Researcher: The target is a DUF2794 domain-containing protein from Alphaproteobacteria: MKKLKLIINNDKRNFTKNTFFVKKEMQTILNLYAKMVSSGQWKDYGLSIGPKEVSFDFYQRSSDKPVYKILKNFSPKHDNEKFLLKDKNGFIIERSSNLNLLIKKRNWLKLKTVG
The starting binder is an antibody Fv: VH: EVQLVESGGGLVQPGGSLRLSCAASGFDIEFFSMNWVRQAPGKGLEWVGEITPIVKGSTTHYAESVKGRFTISRDDSKNSLYLQMNSLKTEDTAVYYCARIPTGRGGGGGMDIPQAPWGQGTTVTVSS VL: DIVMTQTPLSLSVTPGQPASISCKSSQSVLYGSRFTYLNWVLQKPGQSPQRLIYEVSNRSSGVPDRFSGSGSGTDFTLKISRVEAEDVGVYYCMQSYGNPTFGQGTKLEIK

Co-folded model of the target and the binder:
């Protein structure tokens, strides 16, 4: 477990195997972040951790709200809700059981090379 | 659980060398800014250097007082951070801590999680 | 490097009374970023440092709600609403917008 003691209590800490992103997920998300910073579209990120989910929150300049969130559900009602992409208004704009597929569904840099 | 454990401190003569290690568990250090901070006897905390996350290029940065003498490295396969200290001076005498500290260049400033303790520290004494 | 200046450098407080520590940075640590890289770190006697507050006002895991941080721009404050015996130690403000730098520390003692 690469992560944090939750604030709540030890009983909820016993779910720590499902409390954060795994290494490959971290690599995937931070690679996207690096591309978006390089293009000038994103400026920083935050991590939000809750009892049922974790998210990367991405920020553009001085906005108080993240422009996008990539969220991992630990107990999704449906398998395709394991990973969610939310916009600045909190609407789910993509969902998938596969993080790479979630990210590939959008043209983040408006690139033409994806087959 | 999240934990950082430093080792490698000891007694060294001026001009000598020492290598400190910091073993991390509960998180993968390659994704975070990792830092060395030291505290001379009876003094406050002084930042020594940083290695940025792998996604930020694993760049290293140092305080002026140690630049050119100290080298930070990271071994991702051992989940360990290192501080190579060369040309040691008596003013390098301190307890050395490793810590996960988000920085502007490393990102993650809104991060409570993972909960990153400071390590327990390892003592370096430079005396003739 | 950004200089962090703490006041006071020493506090002696009766248990149950409030305490306040001021921290001033030599330049803004909010410039151009969504996050203010301003933290408070406590070192209890004989212990290693531990983070109390991150991003000005957010309490780290396990930190009691009697601790609160506030501020903006270059002026920041740590408050303890009711000091307890376990709060003794040295409090550091620290910025990490650039190369991390610490204030001189404020030693809190129980009167």
């Amino acid at each position: 477990m690469k992560k944090l003691k939750l604030i709540i209590n030890n009983d909820k800490r016993n779910f720590t195997k499902n409390t954060f992103f795994v290494k490959k997920e971290m690599q995937t998300i931070l690679n996207l972040y690096a591309k978006m910073v390089s293009s000038g579209q994103w400026k920083d990120y935050g991590l939000s951790i809750g009892p049922k989910e974790v998210s990367f929150d991405f920020y553009q300049r001085s906005s108080d709200k993240p422009v996008y969130k990539i969220l991992k559900n630990f107990s999704p009602k449906h398998d395709n809700e394991k990973f969610l992409l939310k916009d600045k208004n909190g609407f789910i704009i993509e969902r998938s059981s596969n993080l790479n597929l979630l990210i590939k569904k959008r043209n983040w840099l408006k690139l033409k090379t994806v087959g | 659980e999240v934990q950082l454990v430093e080792s490698g401190g000891g007694l060294v003569q001026p001009g000598g060398s020492l290598r400190l290690s910091c073993a991390a568990s509960g998180f993968d250090i390659e994704f975070f800014s990792m830092n060395w901070v030291r505290q001379a006897p009876g003094k406050g905390l002084e930042w020594v250097g940083e290695i940025t996350p792998i996604v930020k290029g694993s760049t290293t940065h140092y305080a002026e007082s140690v630049k050119g003498r100290f080298t930070i490295s990271r071994d991702d396969s051992k989940n360990s951070l290192y501080l190579q200290m060369n040309s040691l001076k008596t003013e390098d005498t301190a307890v050395y801590y490793c810590a996960r500290i988000p920085t502007g260049r490393g990102g993650g400033g809104g991060m409570d999680i993972p909960q990153a303790p400071w390590g327990q520290g390892t003592t370096v004494t430079v005396s003739s | 490097d950004i200089v962090m200046t703490q006041t006071p450098l020493s506090l002696s407080v009766t248990p149950g009374q409030p305490a306040s520590i001021s921290c001033k940075s030599s330049q803004s640590v909010l410039y151009g970023s969504r996050f203010t890289y301003l933290n408070w770190v406590l070192q209890k006697p004989g212990q290693s440092p531990q983070r109390l507050i991150y991003e000005v006002s957010n309490r780290s895991s396990g930190v009691p709600d009697r601790f609160s941080g506030s501020g903006s721009g270059t002026d920041f404050t740590l408050k303890i609403s009711r000091v307890e015996a376990e709060d003794v130690g040295v409090y550091y403000c620290m910025q990490s917008y650039g190369n991390p730098t610490f204030g001189q520390g404020t030693k809190l003692e129980i009167k």
Where do they meet?

Modeller: The structures and outcomes here are a prediction model's view, not laboratory results. Numbering is sequential along each chain; H: and L: mark the binder's heavy and light chains, and target residues have no prefix. CDR-H1 and CDR-H2 meet a helix bearing K23, M26, Q27 and L30. CDR-H3 lies against strand residues Y45, L47 and I49, while CDR-L1 reaches D44, Y59 and the loop around S62. Each mutant is built on and compared with the current lead, initially this Fv.

Researcher: What would you expect from H:D112→H/L:S33→N?

Modeller: Expect stronger binding, probably; this becomes the current lead. Neither old residue has a steady contact. In a shifted pose, H:H112 forms a backbone-to-backbone hydrogen bond with L47, and L:N33 brushes S62 and D64. L:R34 bonds to the R61 backbone, while L:F35 leaves D44 and Y45. Either replacement could be responsible.

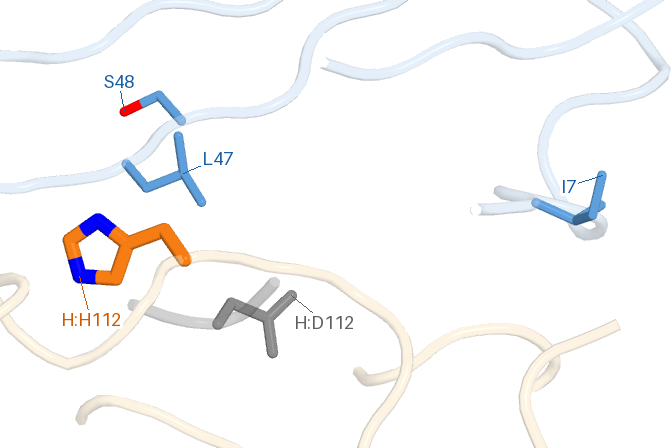
H:D112→H near I7, L47 and S48, with the old side chain gray, the new one orange and target residues blue. These views use one predicted model apiece and draw its polar contacts as dashes; the text counts only contacts that most of the models share.

Researcher: Tell me if H:F31→M/H:Q115→W compromises binding.

Modeller: Yes, predicted binding is severely compromised. In the current lead, H:F31 rests against K23, M26, Q27 and L30, while H:Q115 has no stable partner. The mutant cannot be placed reliably, so its contacts are unknown. Flexible methionine may cover the helix less well than a ring, but the tryptophan could also contribute.

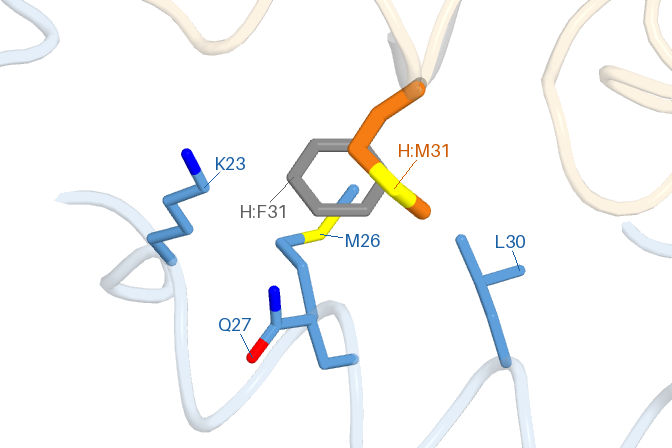
H:F31→M laid onto the earlier pose, with K23, M26, Q27 and L30.

Researcher: Should H:D28→A/H:P53→Y be considered a gain-of-binding mutant?

Modeller: No, it is predicted to lose binding. H:Y53 packs against and hydrogen-bonds to Y33, but alanine gives up the contact of H:D28 with K23. The binder moves, and H:E30 and H:F31 lose K23 too. Gains around CDR-H2 apparently fail to repay releasing that lysine.

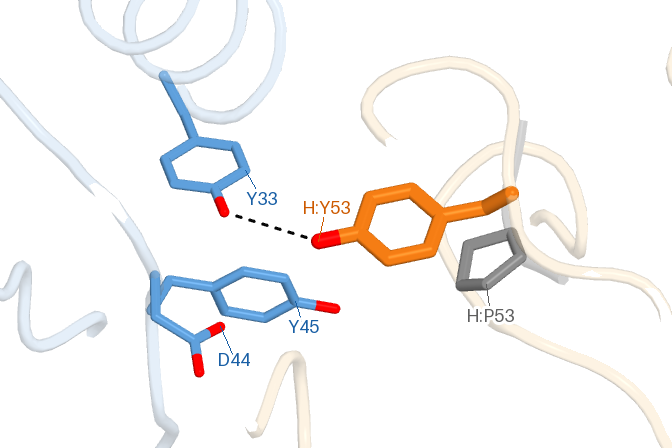
H:P53→Y with Y33, D44 and Y45.

Researcher: How does H:E30→Y/H:G108→L look for binding?

Modeller: Poor; modelled binding deteriorates. H:Y30 trades a salt bridge with K23 for packing against L30. H:L108 contacts D44 and Y59 but lacks the glycine's backbone hydrogen bond to D44. The pose changes, taking H:F31 off K23 and Q27. Added bulk seems a poor exchange for those polar bonds.

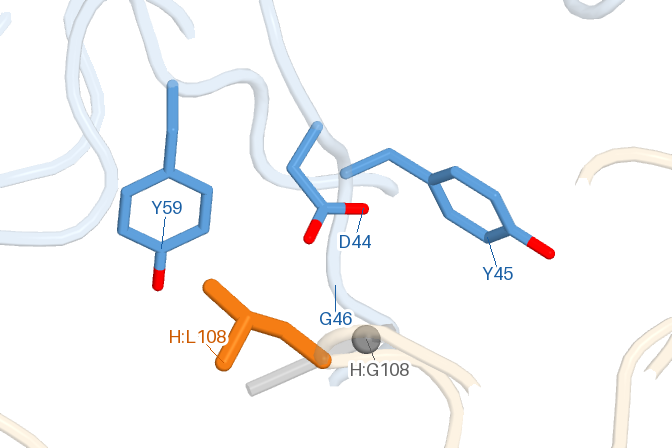
H:G108→L with D44, Y45 and Y59, the old binder laid onto the new pose.

Researcher: Would H:D28→E/H:H112→N be preferred over the current lead?

Modeller: No; neither is predicted to bind better. The longer H:E28 keeps touching K23 and adds a salt bridge to it. H:N112 loses the backbone bond to L47, which H:I113 also leaves. The gain and losses may cancel, or each may matter little.

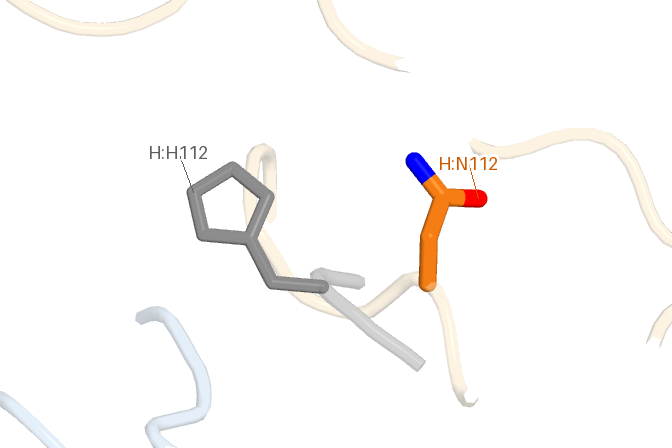
H:H112→N, the old binder laid onto the new pose, with no target residue close enough to draw.

Researcher: Would you call H:H112→N/H:Q115→Y a stronger or weaker binder?

Modeller: Neither; computed binding is comparable. H:N112 rests against S48 instead of bonding to L47, and H:Y115 reaches F15 where glutamine has no regular contact. The altered pose also lets H:K56 pair with D44, yet these additions bring no net benefit.

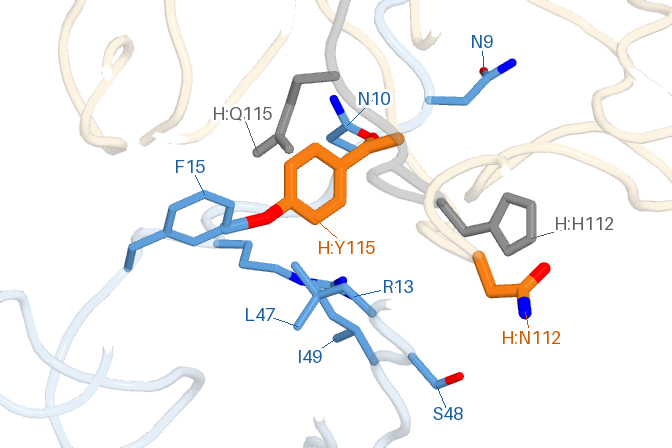
H:H112→N/H:Q115→Y with R13, F15, L47, S48 and I49.

Researcher: What would you expect if H:F31→I/H:Q115→Y were applied?

Modeller: Expect weaker binding, likely. H:I31 keeps M26 and L30 and adds F20, but loses K23 and Q27. H:Y115 finds I49. Since that tyrosine is tolerated in the previous mutant, suspicion falls on removing the phenylalanine ring, though neither replacement is isolated.

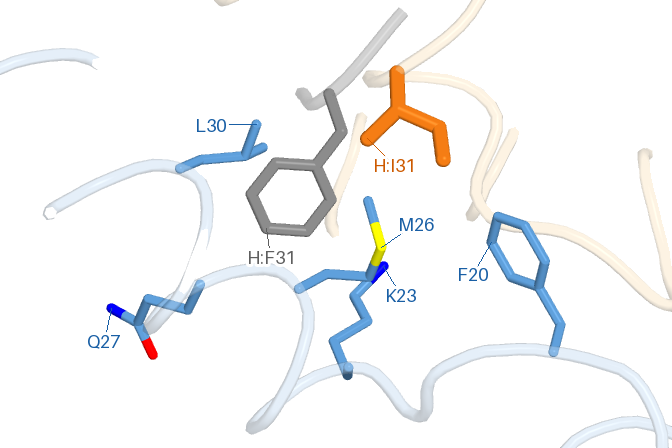
H:F31→I with F20, K23, M26, Q27 and L30.

Researcher: Does H:V55→T/H:G108→N compromise binding?

Modeller: Yes, in the prediction it does. H:V55 lies against L30 and Y33; threonine keeps L30 but swaps Y33 for packing and a hydrogen bond with Y45. H:N108 loses the backbone bond to D44 and only grazes Y45 and L47 as the binder repositions. Polarity beside the helix, a less pliable CDR-H3, or both may be costly.

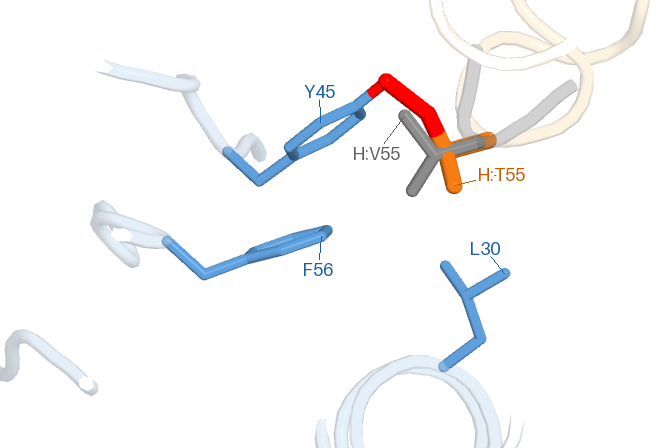
H:V55→T with L30, Y45 and F56, the old binder laid onto the new pose.

Researcher: Is H:I54→K/H:I113→L a gain-of-binding mutant?

Modeller: Yes, it gains predicted binding and becomes the current lead. Neither residue at H:54 touches the target consistently. H:L113 moves from the isoleucine's partners, L47 and I49, to F15 and F20, perhaps because its different branching suits those rings. Elsewhere, H:D28 forms a salt bridge with K23, and hydrogen bonds join H:K56 to Y33 and L:Y31 to D44, though L:R34 releases R61. The benefit may be partly indirect.

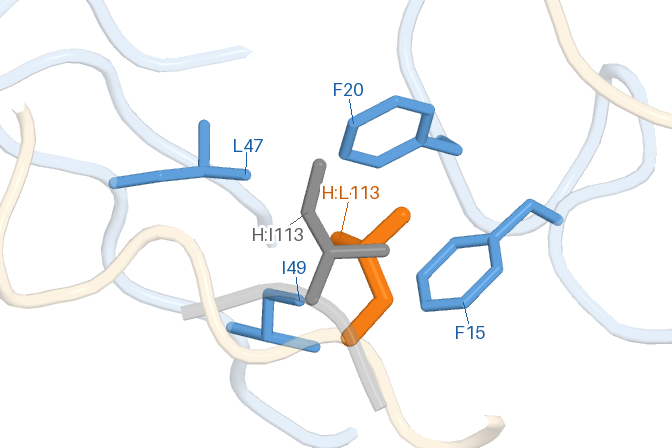
H:I113→L with F15, F20, L47 and I49.

Researcher: How does H:H112→N/L:F35→H look?

Modeller: Unremarkable, with modelled binding about unchanged. H:H112 now merely brushes I49, and asparagine loses even that. L:H35 gives up the phenylalanine's packing against Y59, and the pose moves. Both contacts appear dispensable in this background.

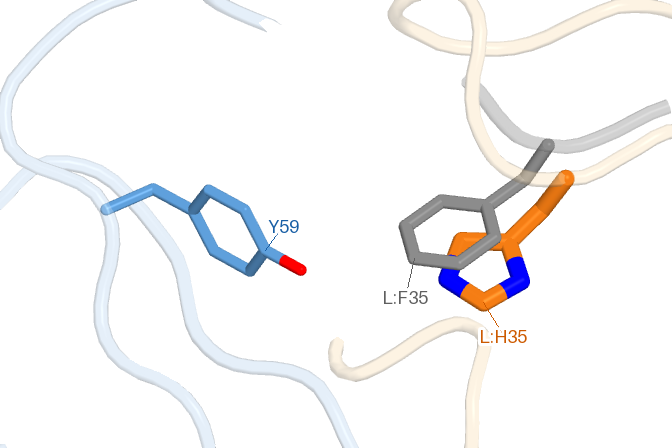
L:F35→H beside Y59.

Researcher: Would H:V55→K/H:M111→I be preferred for engaging the target?

Modeller: No, the current lead is predicted to bind far better. H:V55 nestles among L30, Y33, A34 and Y45; lysine retains only L30 and hydrogen-bonds to N31. H:M111 covers Y45 and L47, whereas isoleucine scarcely reaches L47. The displaced binder also loses the bond from H:K56 to Y33. A charge in one hydrophobic patch and a shorter, branched side chain in another plausibly disrupt both.

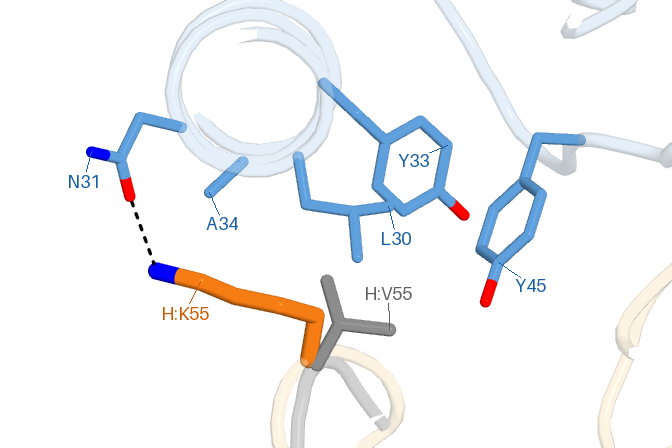
H:V55→K with L30, N31, Y33, A34 and Y45.

Researcher: Would H:I29→V/H:G104→P make a stronger or weaker binder?

Modeller: Much stronger, by prediction, and it becomes the current lead. Direct contacts hardly explain this: neither old residue holds the target, nor does H:V29, and H:P104 just grazes D44. In the new pose, however, the H:G106 backbone bonds to Y45, H:M111 adds G46 and H:L113 adds I49. Proline restricts the backbone and may organize this glycine-rich loop, although the valine could share the credit.

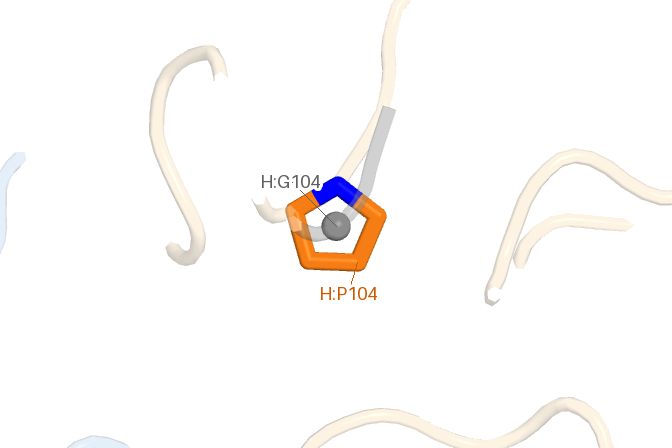
H:G104→P, with no target residue close enough to draw.

Researcher: What would you expect from H:D28→P/L:R34→E?

Modeller: Expect much weaker binding. H:P28 touches F20 but cannot replace the aspartate's salt bridge with K23. L:R34 skims Y59 and the loop from S62 to P66; glutamate instead sits against D64, where like charges may repel. The binder shifts, losing the backbone pairing of H:G108 with Y45 and the contact of H:F31 with Q27.

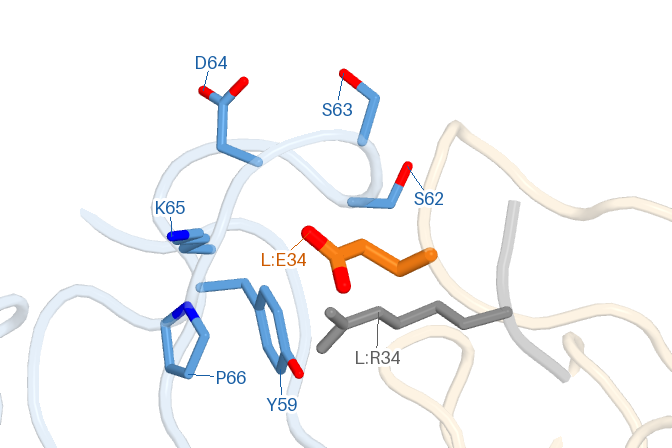
L:R34→E with Y59, S62, S63, D64, K65 and P66.

Researcher: Tell me if H:G109→F/L:G32→N compromises binding.

Modeller: Yes, computed binding falls. H:F109 keeps the backbone bond to Y45, adds one to L47 and packs against Y59. Its neighbours pay, however: H:G106 and H:G110 lose their backbone bonds, and H:M111 leaves Y45. L:N32 also drops the glycine's faint contacts with S62 and S63. The ring may fit only at the expense of the surrounding loop.

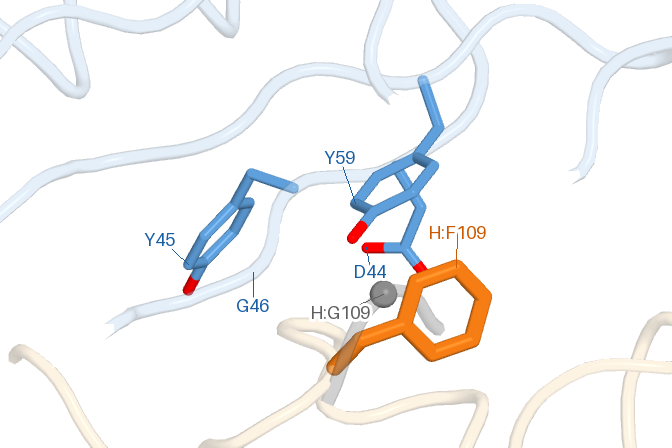
H:G109→F with D44, Y45, G46 and Y59.

Researcher: Should H:G107→E/H:G108→K count as a gain?

Modeller: No, it loses predicted binding. H:E107 packs against L47, where glycine lightly touches D44 and Y45. H:K108 makes a salt bridge with D44, but its backbone bonding moves from D44 and Y45 to L47. The loop seems to slip along the strand, and H:E30 loses K23 while H:K56 loses Y33.

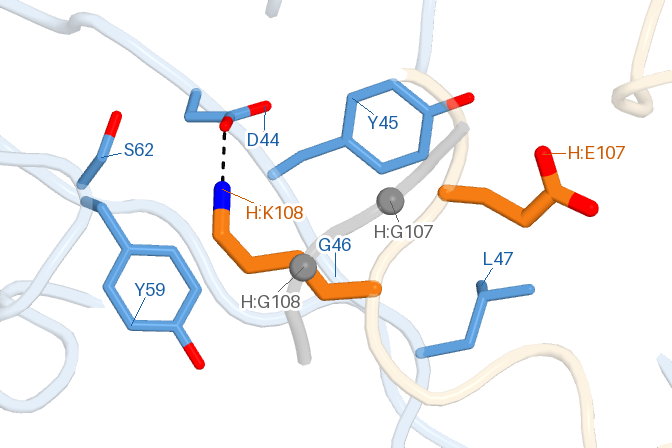
H:G107→E/H:G108→K with D44, Y45, L47 and Y59, the old binder laid onto the new pose.

Researcher: How does H:H112→R/L:Y31→H look for binding?

Modeller: Very poor; modelled binding deteriorates sharply. Arginine adds only a glancing contact with L47 to the histidine's with I49. L:H31 loses both the tyrosine's hydrogen bond to D44 and its packing against S62, possibly because it is too short. As the pose changes, H:M111 leaves G46 and H:L113 leaves F20. Either replacement could drive that movement.

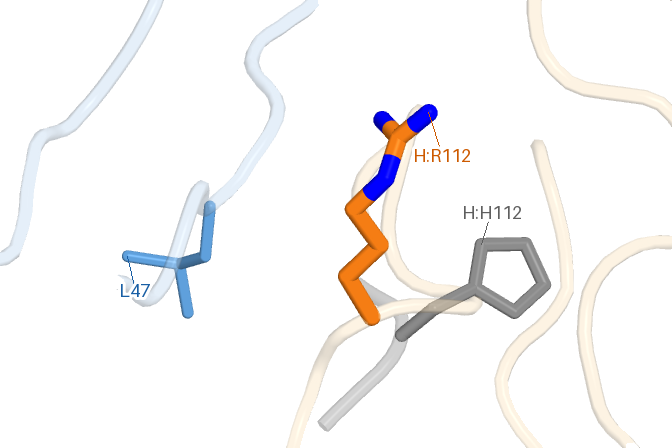
H:H112→R beside L47.

Researcher: Would H:Q115→F/L:Y97→L be preferred over the current lead?

Modeller: No, the current lead is expected to bind far better. H:F115 gains F15, where glutamine has no steady partner, and neither residue at L:97 engages the target. Yet the binder repositions, breaking the backbone bonds from H:G106 to Y45 and H:G110 to L47. An indirect effect on the shape of CDR-H3 is plausible.

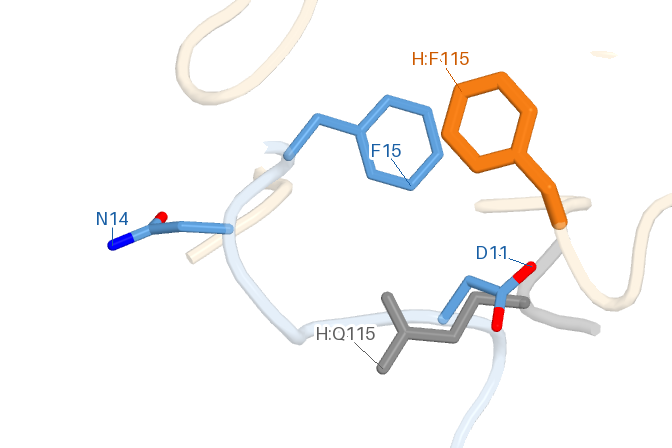
H:Q115→F with D11, N14 and F15.

Researcher: Which design ranks best overall?

Modeller: The one carrying H:I29→V/H:I54→K/H:G104→P/H:D112→H/H:I113→L/L:S33→N. It ranks far above the start, with a confidently predicted interface: VH: EVQLVESGGGLVQPGGSLRLSCAASGFDVEFFSMNWVRQAPGKGLEWVGEITPKVKGSTTHYAESVKGRFTISRDDSKNSLYLQMNSLKTEDTAVYYCARIPTPRGGGGGMHLPQAPWGQGTTVTVSS VL: DIVMTQTPLSLSVTPGQPASISCKSSQSVLYGNRFTYLNWVLQKPGQSPQRLIYEVSNRSSGVPDRFSGSGSGTDFTLKISRVEAEDVGVYYCMQSYGNPTFGQGTKLEIK

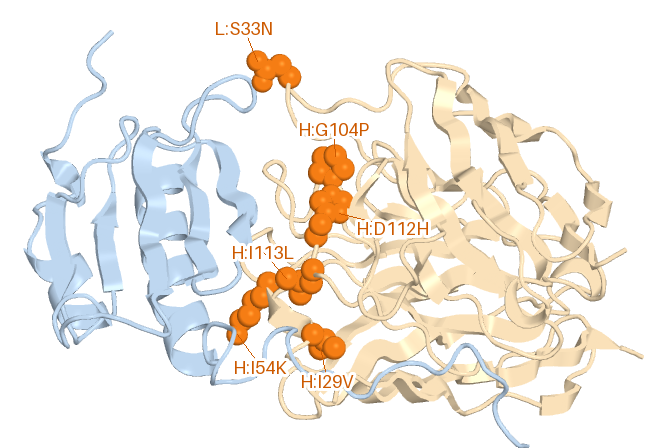
The final complex, target pale blue and binder pale orange, with side chains that differ from the start as orange spheres.

Researcher: What does this target want from a binder?

Modeller: Because replacements come in pairs, individual preferences are inferences. At the helix, the predictions favor acidic H:28 and H:30 beside K23, an aromatic ring at H:31, and a compact hydrophobe at H:55. Lysine at H:56 links Y33, D44 and Y45.

Along the strand, they favor a CDR-H3 that bonds to D44, Y45 and L47 through its backbone, with glycines from H:106 to H:110, possibly steadied by H:P104. Methionine at H:111 covers Y45 to L47, leucine at H:113 meets F20 and I49, and tyrosine at L:31 reaches D44.

They disfavor larger residues in that glycine run, polar or charged side chains at H:55, removing the acids near K23, and an acid facing D64. A new contact is seldom worth displacing the binder from the helix or the strand.